# Exploring a minibinder's interface with a metal-sensitive repressor

The target is a metal-sensitive transcriptional repressor from Pseudomonadota, possibly one domain of the full protein.

Target sequence: MTSSRKCEFCAASDEAANNVDARDERRVVQPRKKALLNRLSRINGQVNGIAQMIEQDRYCVDILNQISAARSALNAVANQLLADHTNGCVRKAVLEDGGEEAIAELLQVIQRMR

Starting design: SWIADILADFLINLLQDAEEGDDEESKKGVKKAVKLLMKALGDNAPEVLEAIEEKDPKAAEKVKSL

Co-folded model of the target and the binder:
Amino acid sequence: MTSSRKCEFCAASDEAANNVDARDERRVVQPRKKALLNRLSRINGQVNGIAQMIEQDRYCVDILNQISAARSALNAVANQLLADHTNGCVRKAVLEDGGEEAIAELLQVIQRMR
Amino acid sequence: SWIADILADFLINLLQDAEEGDDEESKKGVKKAVKLLMKALGDNAPEVLEAIEEKDPKAAEKVKSL
Repeated sequence: MTSSRKCEFCAASDEAANNVDARDERRVVQPRKKALLNRLSRINGQVNGIAQMIEQDRYCVDILNQISAARSALNAVANQLLADHTNGCVRKAVLEDGGEEAIAELLQVIQRMR
Repeated sequence: SWIADILADFLINLLQDAEEGDDEESKKGVKKAVKLLMKALGDNAPEVLEAIEEKDPKAAEKVKSL
């Protein structure tokens, strides 16, 4: 039950959480929370801009270029989250107990993100 | 790819942690984890090894030796 899914670097959020939802959602402390949220705020603006271009009947290639930019921005957020997870949770699990479950989970995520 | 860069950084840092510790059990655990990850990567392993080699050729040699 105390599997490698429980990230000690991030587990403080679960231990500090007083609000227990009926859903079994995993929660972690995000090391770069503010920066990640700022990036997502900018991406939200990019998505709104795309919606406006569609409403204005803008040329499709111009819209597709903006979609490509928004995708790249989301990939940067995913990059940071994955880097933080590997250097935090996965690294700690490997050093403590070999990390077999954490590595398996990591590989599943990576295969899906390819 | 950015995924290969992340895995390369992870492996380099893990190997550095093992070197800084004198604990043989920790070194054994790290070697086992590196072997597991590289084996599971399969066809993607060469891309990750190339990324390691660009970043830390010494670490790349350690991975190849496993």

This 66-residue minibinder lays two helices against a mostly helical site. On the first, binder W2, I3, I6, L7, F10 and L14 form a hydrophobic stripe, and D17 makes a salt bridge with target R91. On the second, binder A33, L36, L37 and L41 cover target V94, I103 and L107, while K32 pairs with target E100.

All structures are models, and every effect on binding comes from a computed interface score rather than an experiment. Each mutant carries one binder replacement and is compared with the parent sequence, the best design up to that point.

## 1. N13Q

What does a longer amide do on the first helix?

Result: The mutant scores about level with the parent sequence, which stays. N13 only grazes target N87 and R91. Glutamine rests against R91, but binder L14 loses target L95, so the changes may cancel.

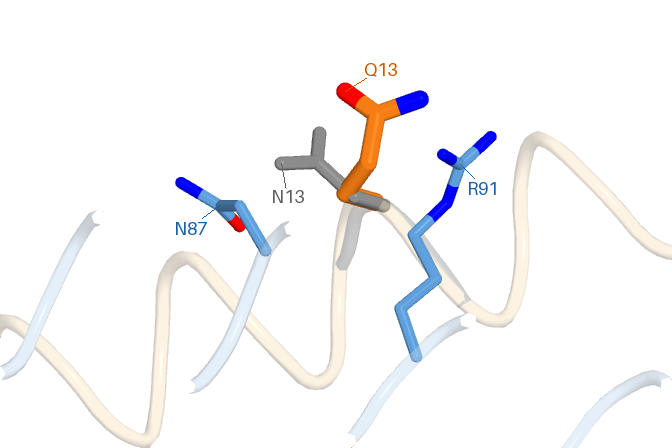
N13Q beside target N87 and R91, with the old side chain gray, the new one orange and target residues blue. Here and below, any dashes link polar atoms that lie close in one sampled model; only those that persist from model to model count as bonds in the text.

## 2. A33L

How does leucine fare in place of a small residue on the second helix?

Result: It underperforms in silico and is dropped. A33 sits against target V94, whereas the mutant has no reliably modelled binding mode. The space may be too tight for leucine.

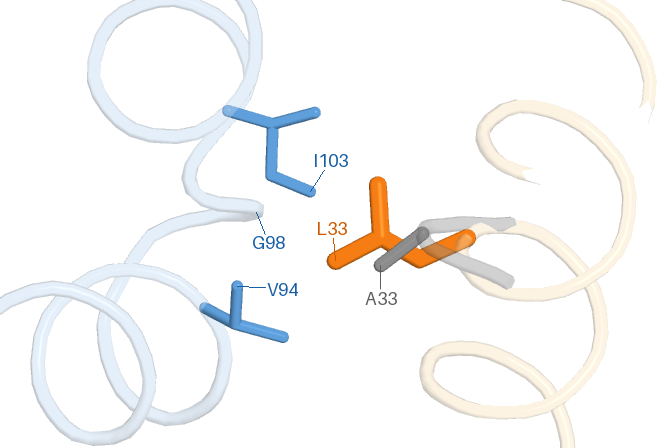
A33L with target V94, G98 and I103.

## 3. A33R

What about arginine at the same position?

Result: A33R is predicted to impair binding, and alanine stays. The placement is again uncertain. Since both greasy and charged replacements lose, size beside target V94 is the likely shared problem.

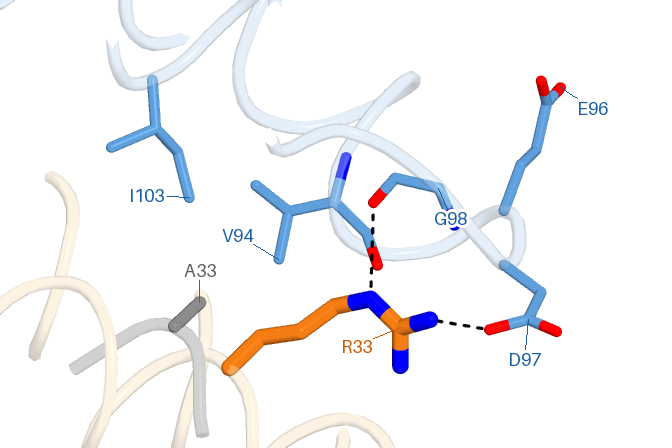
A33R with target V94, E96, D97, G98 and I103.

## 4. I6E

What happens when a negative charge enters the first helix's stripe?

Result: The mutant is inferior by the score and is set aside. I6 nestles against target N79, L82 and A83. No trustworthy pose emerges with glutamate, perhaps because a carboxylate is costly to bury there.

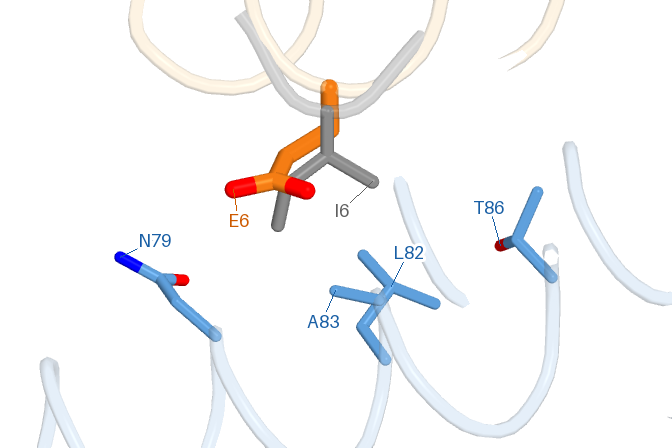
I6E with target N79, L82, A83 and T86.

## 5. I6Y

How does an aromatic ring compare at position 6?

Result: I6Y is expected to be a weaker binder, so isoleucine remains. Its docking is also unresolved. Together, the two mutants suggest that the patch around target L82 prefers a compact, nonpolar side chain.

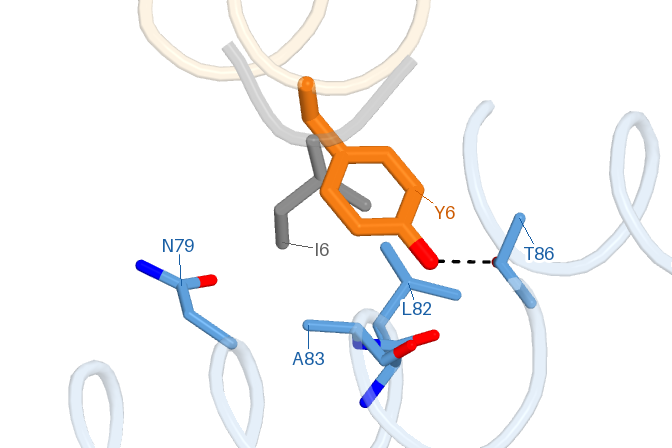
I6Y with target N79, L82, A83 and T86.

## 6. L7V

What follows from shortening the next residue to valine?

Result: By the score, L7V is inferior and is discarded. L7 leans on target I110, while the mutant cannot be placed with confidence. Valine's shorter reach and lower helix propensity could both contribute.

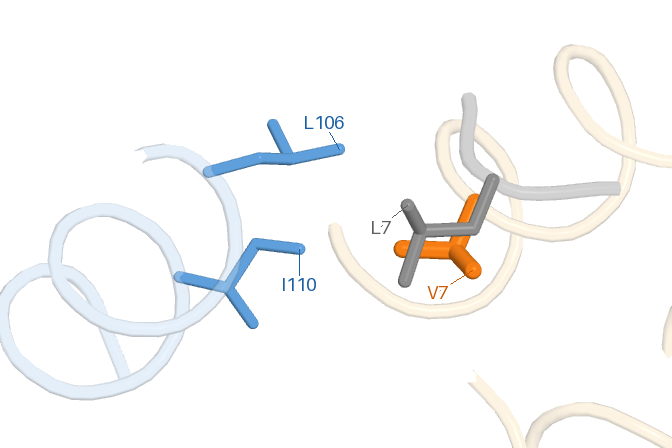
L7V with target L106 and I110.

## 7. G29H

What does histidine do in place of a glycine on the second helix?

Result: G29H is predicted to improve binding greatly and becomes the parent sequence. Glycine only brushes target V94. Histidine hydrogen-bonds to the backbone of target L95 and E96 and lies against loop residues D97 and G98. Binder S26 also gains a bond to the L95 backbone, and L14 meets target R91. The ring probably satisfies exposed backbone groups where the target helix ends.

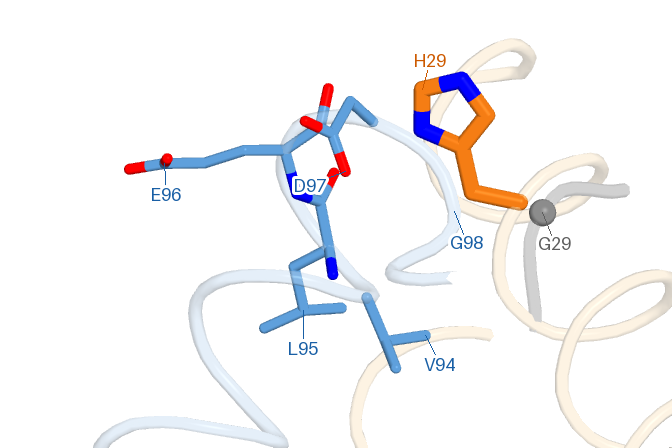
G29H with target V94, L95, E96, D97 and G98.

## 8. A40M

How does methionine behave farther along that helix?

Result: Predicted binding is essentially unchanged, and alanine stays. A40 skims target L107, whereas methionine settles against A104 and L107. The added contact brings no evident benefit.

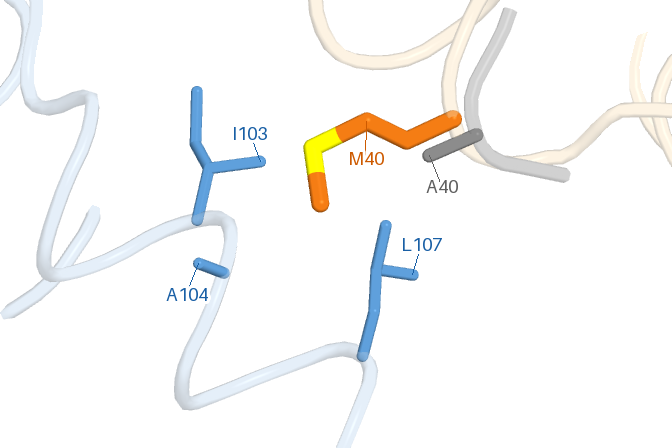
A40M with target I103, A104 and L107.

## 9. S26D

What if aspartate replaces the serine near H29?

Result: The two tie in silico, so serine is retained. Aspartate touches target L95 without serine's backbone hydrogen bond, and binder H29 loses its bond to target E96. Neither bond appears essential.

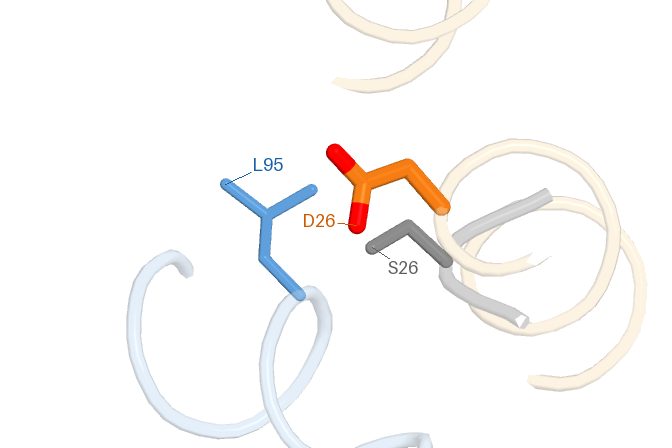
S26D with target L95.

## 10. L7Q

How does a polar amide fare at position 7?

Result: L7Q is expected to be a much weaker binder and is dropped. Glutamine still touches target I110 and hydrogen-bonds to R114. However, binder W2 trades target L82 for N75, H29 loses its bond to target E96, and L36 leaves target E100. Polarity here seems to unsettle the wider interface.

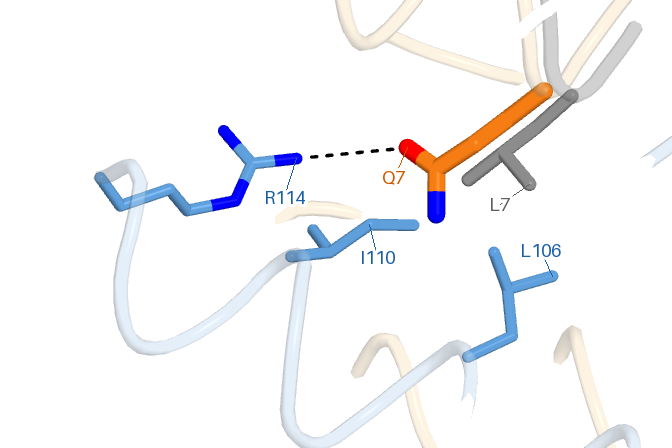
L7Q with target L106, I110 and R114.

## 11. L7P

And proline at that position?

Result: The mutant underperforms badly in silico, and leucine stays. No dependable complex is modelled. Proline lacks the backbone NH needed for helical hydrogen bonding and probably distorts the segment facing target I110.

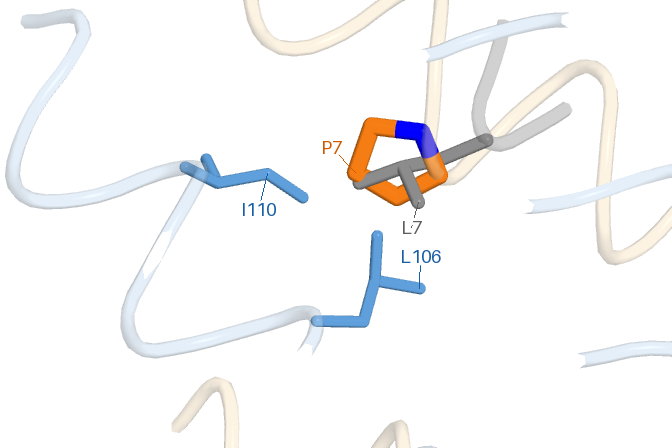
L7P with target L106 and I110.

## 12. A40V

What does a branched side chain do at position 40?

Result: A40V is predicted to impair binding and is not kept. Valine contacts target L107 more fully than alanine, and binder N13 gains target R91, but W2 loses target A78. Because methionine is tolerated, branching near the backbone is a likelier cause than size.

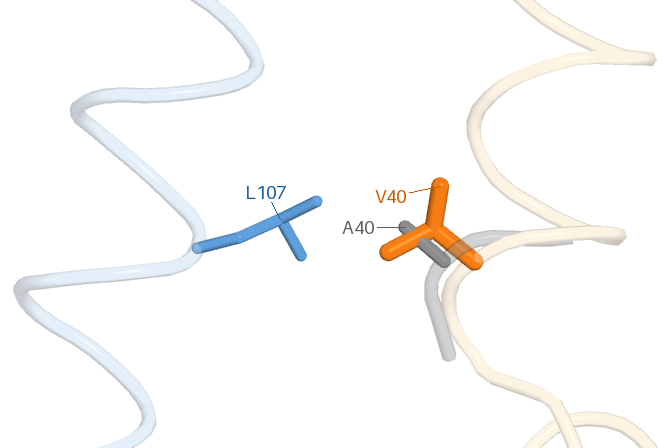
A40V with target L107.

## 13. F10L

How does leucine compare with phenylalanine midway along the first helix?

Result: F10L outperforms the parent sequence in silico and takes its place. Both residues contact target T86, V90 and R91, and binder N13 now rests on R91 too. The smaller side chain may let the helix seat more closely.

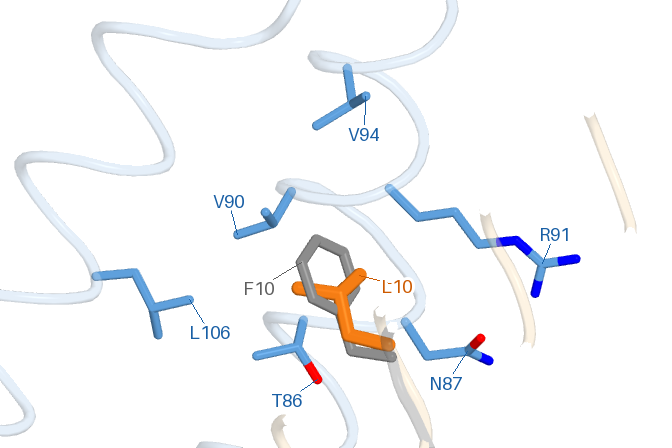
F10L with target T86, N87, V90, R91, V94 and L106.

## 14. I12R

What does a positive charge do away from the interface?

Result: The score hardly moves, and isoleucine is retained. Neither side chain holds a lasting contact with the target, which probably explains the indifference. Binder L14 loses target L95 at no apparent cost.

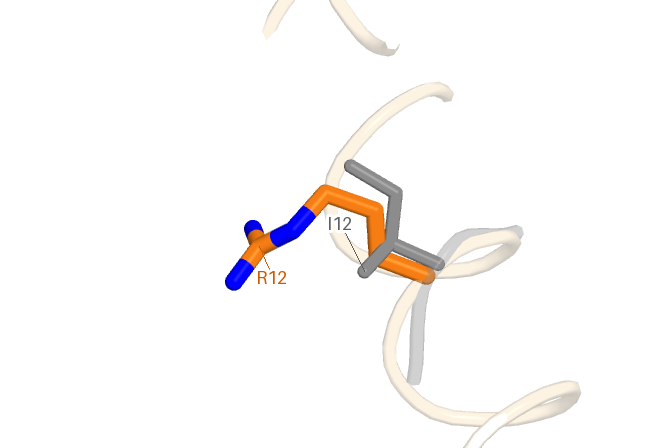
I12R, with no target residue near enough to be drawn.

## 15. H29T

How does threonine compare with histidine at position 29?

Result: H29T is far inferior by the score, so histidine remains. Threonine merely grazes target V94 and G98, and the backbone bonds from binder positions 29 and 26 vanish. Binder W2 and L14 also lose target A78 and L95, respectively. Like glycine, threonine seems too short to engage the loop.

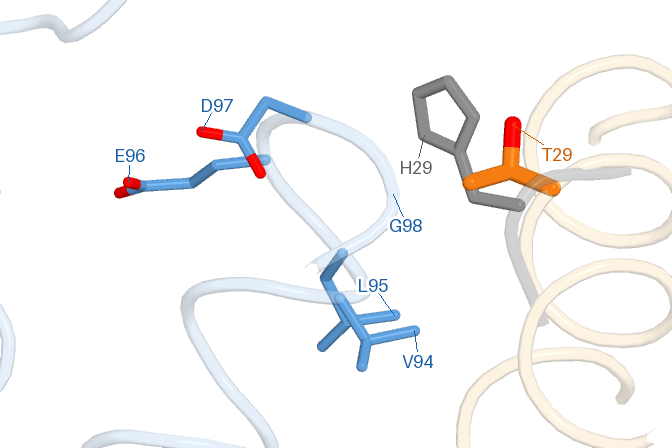
H29T with target V94, L95, E96, D97 and G98.

## 16. W2A

What happens when the tryptophan near the N-terminus becomes alanine?

Result: W2A is expected to be a stronger binder and becomes the parent sequence. Tryptophan covers target A78, N79, L82 and M113, while alanine only brushes N79, and binder L14 loses target L95. These losses do not explain the gain, though the bulky ring may have fitted awkwardly.

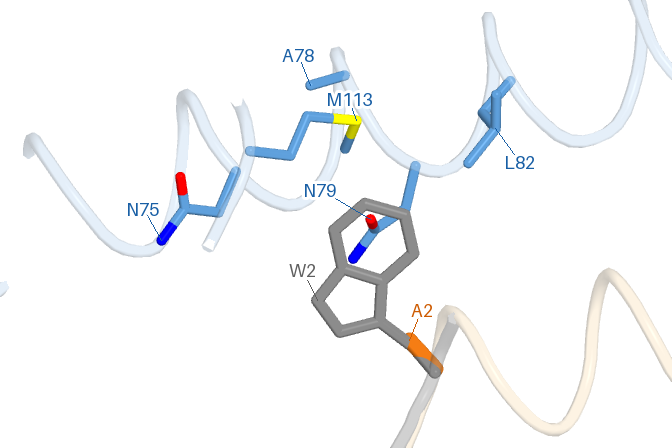
W2A with target N75, A78, N79, L82 and M113.

## What does this target want from a binder?

The best design overall combines G29H, F10L and W2A. It is far superior to the start by the score, and its interface is predicted with confidence.

Final design: SAIADILADLLINLLQDAEEGDDEESKKHVKKAVKLLMKALGDNAPEVLEAIEEKDPKAAEKVKSL

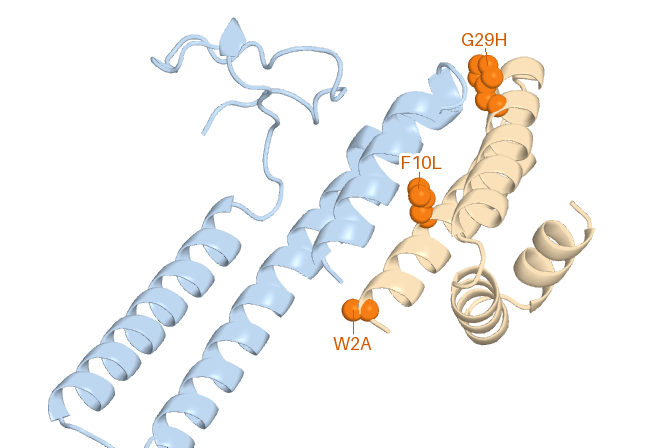
The final complex, with the target pale blue, the binder pale orange and side chains that differ from the start as orange spheres.

The predictions favor medium-sized aliphatic residues along the first helix: I6 against target N79, L82, A83 and T86, L7 against target I110, and L10 against target T86, V90 and R91. On the second helix, they favor a small A33 beside target V94 and, above all, H29 reaching the target backbone at L95 and E96.

Binder I3, L14, L36 and L37 add hydrophobic contact. Salt bridges join binder D17 and K32 to target R91 and E100, and binder N13 and N44 hydrogen-bond to target N87 and R114. These modelled contacts support the interface, but their individual worth is not established.

The predictions disfavor bulk at binder position 33, glutamate or tyrosine at 6, valine, glutamine or proline at 7, very short residues at 29, and valine at 40. At positions 2 and 10, they prefer smaller side chains to the original aromatics, so a close fit appears to matter more than extra bulk.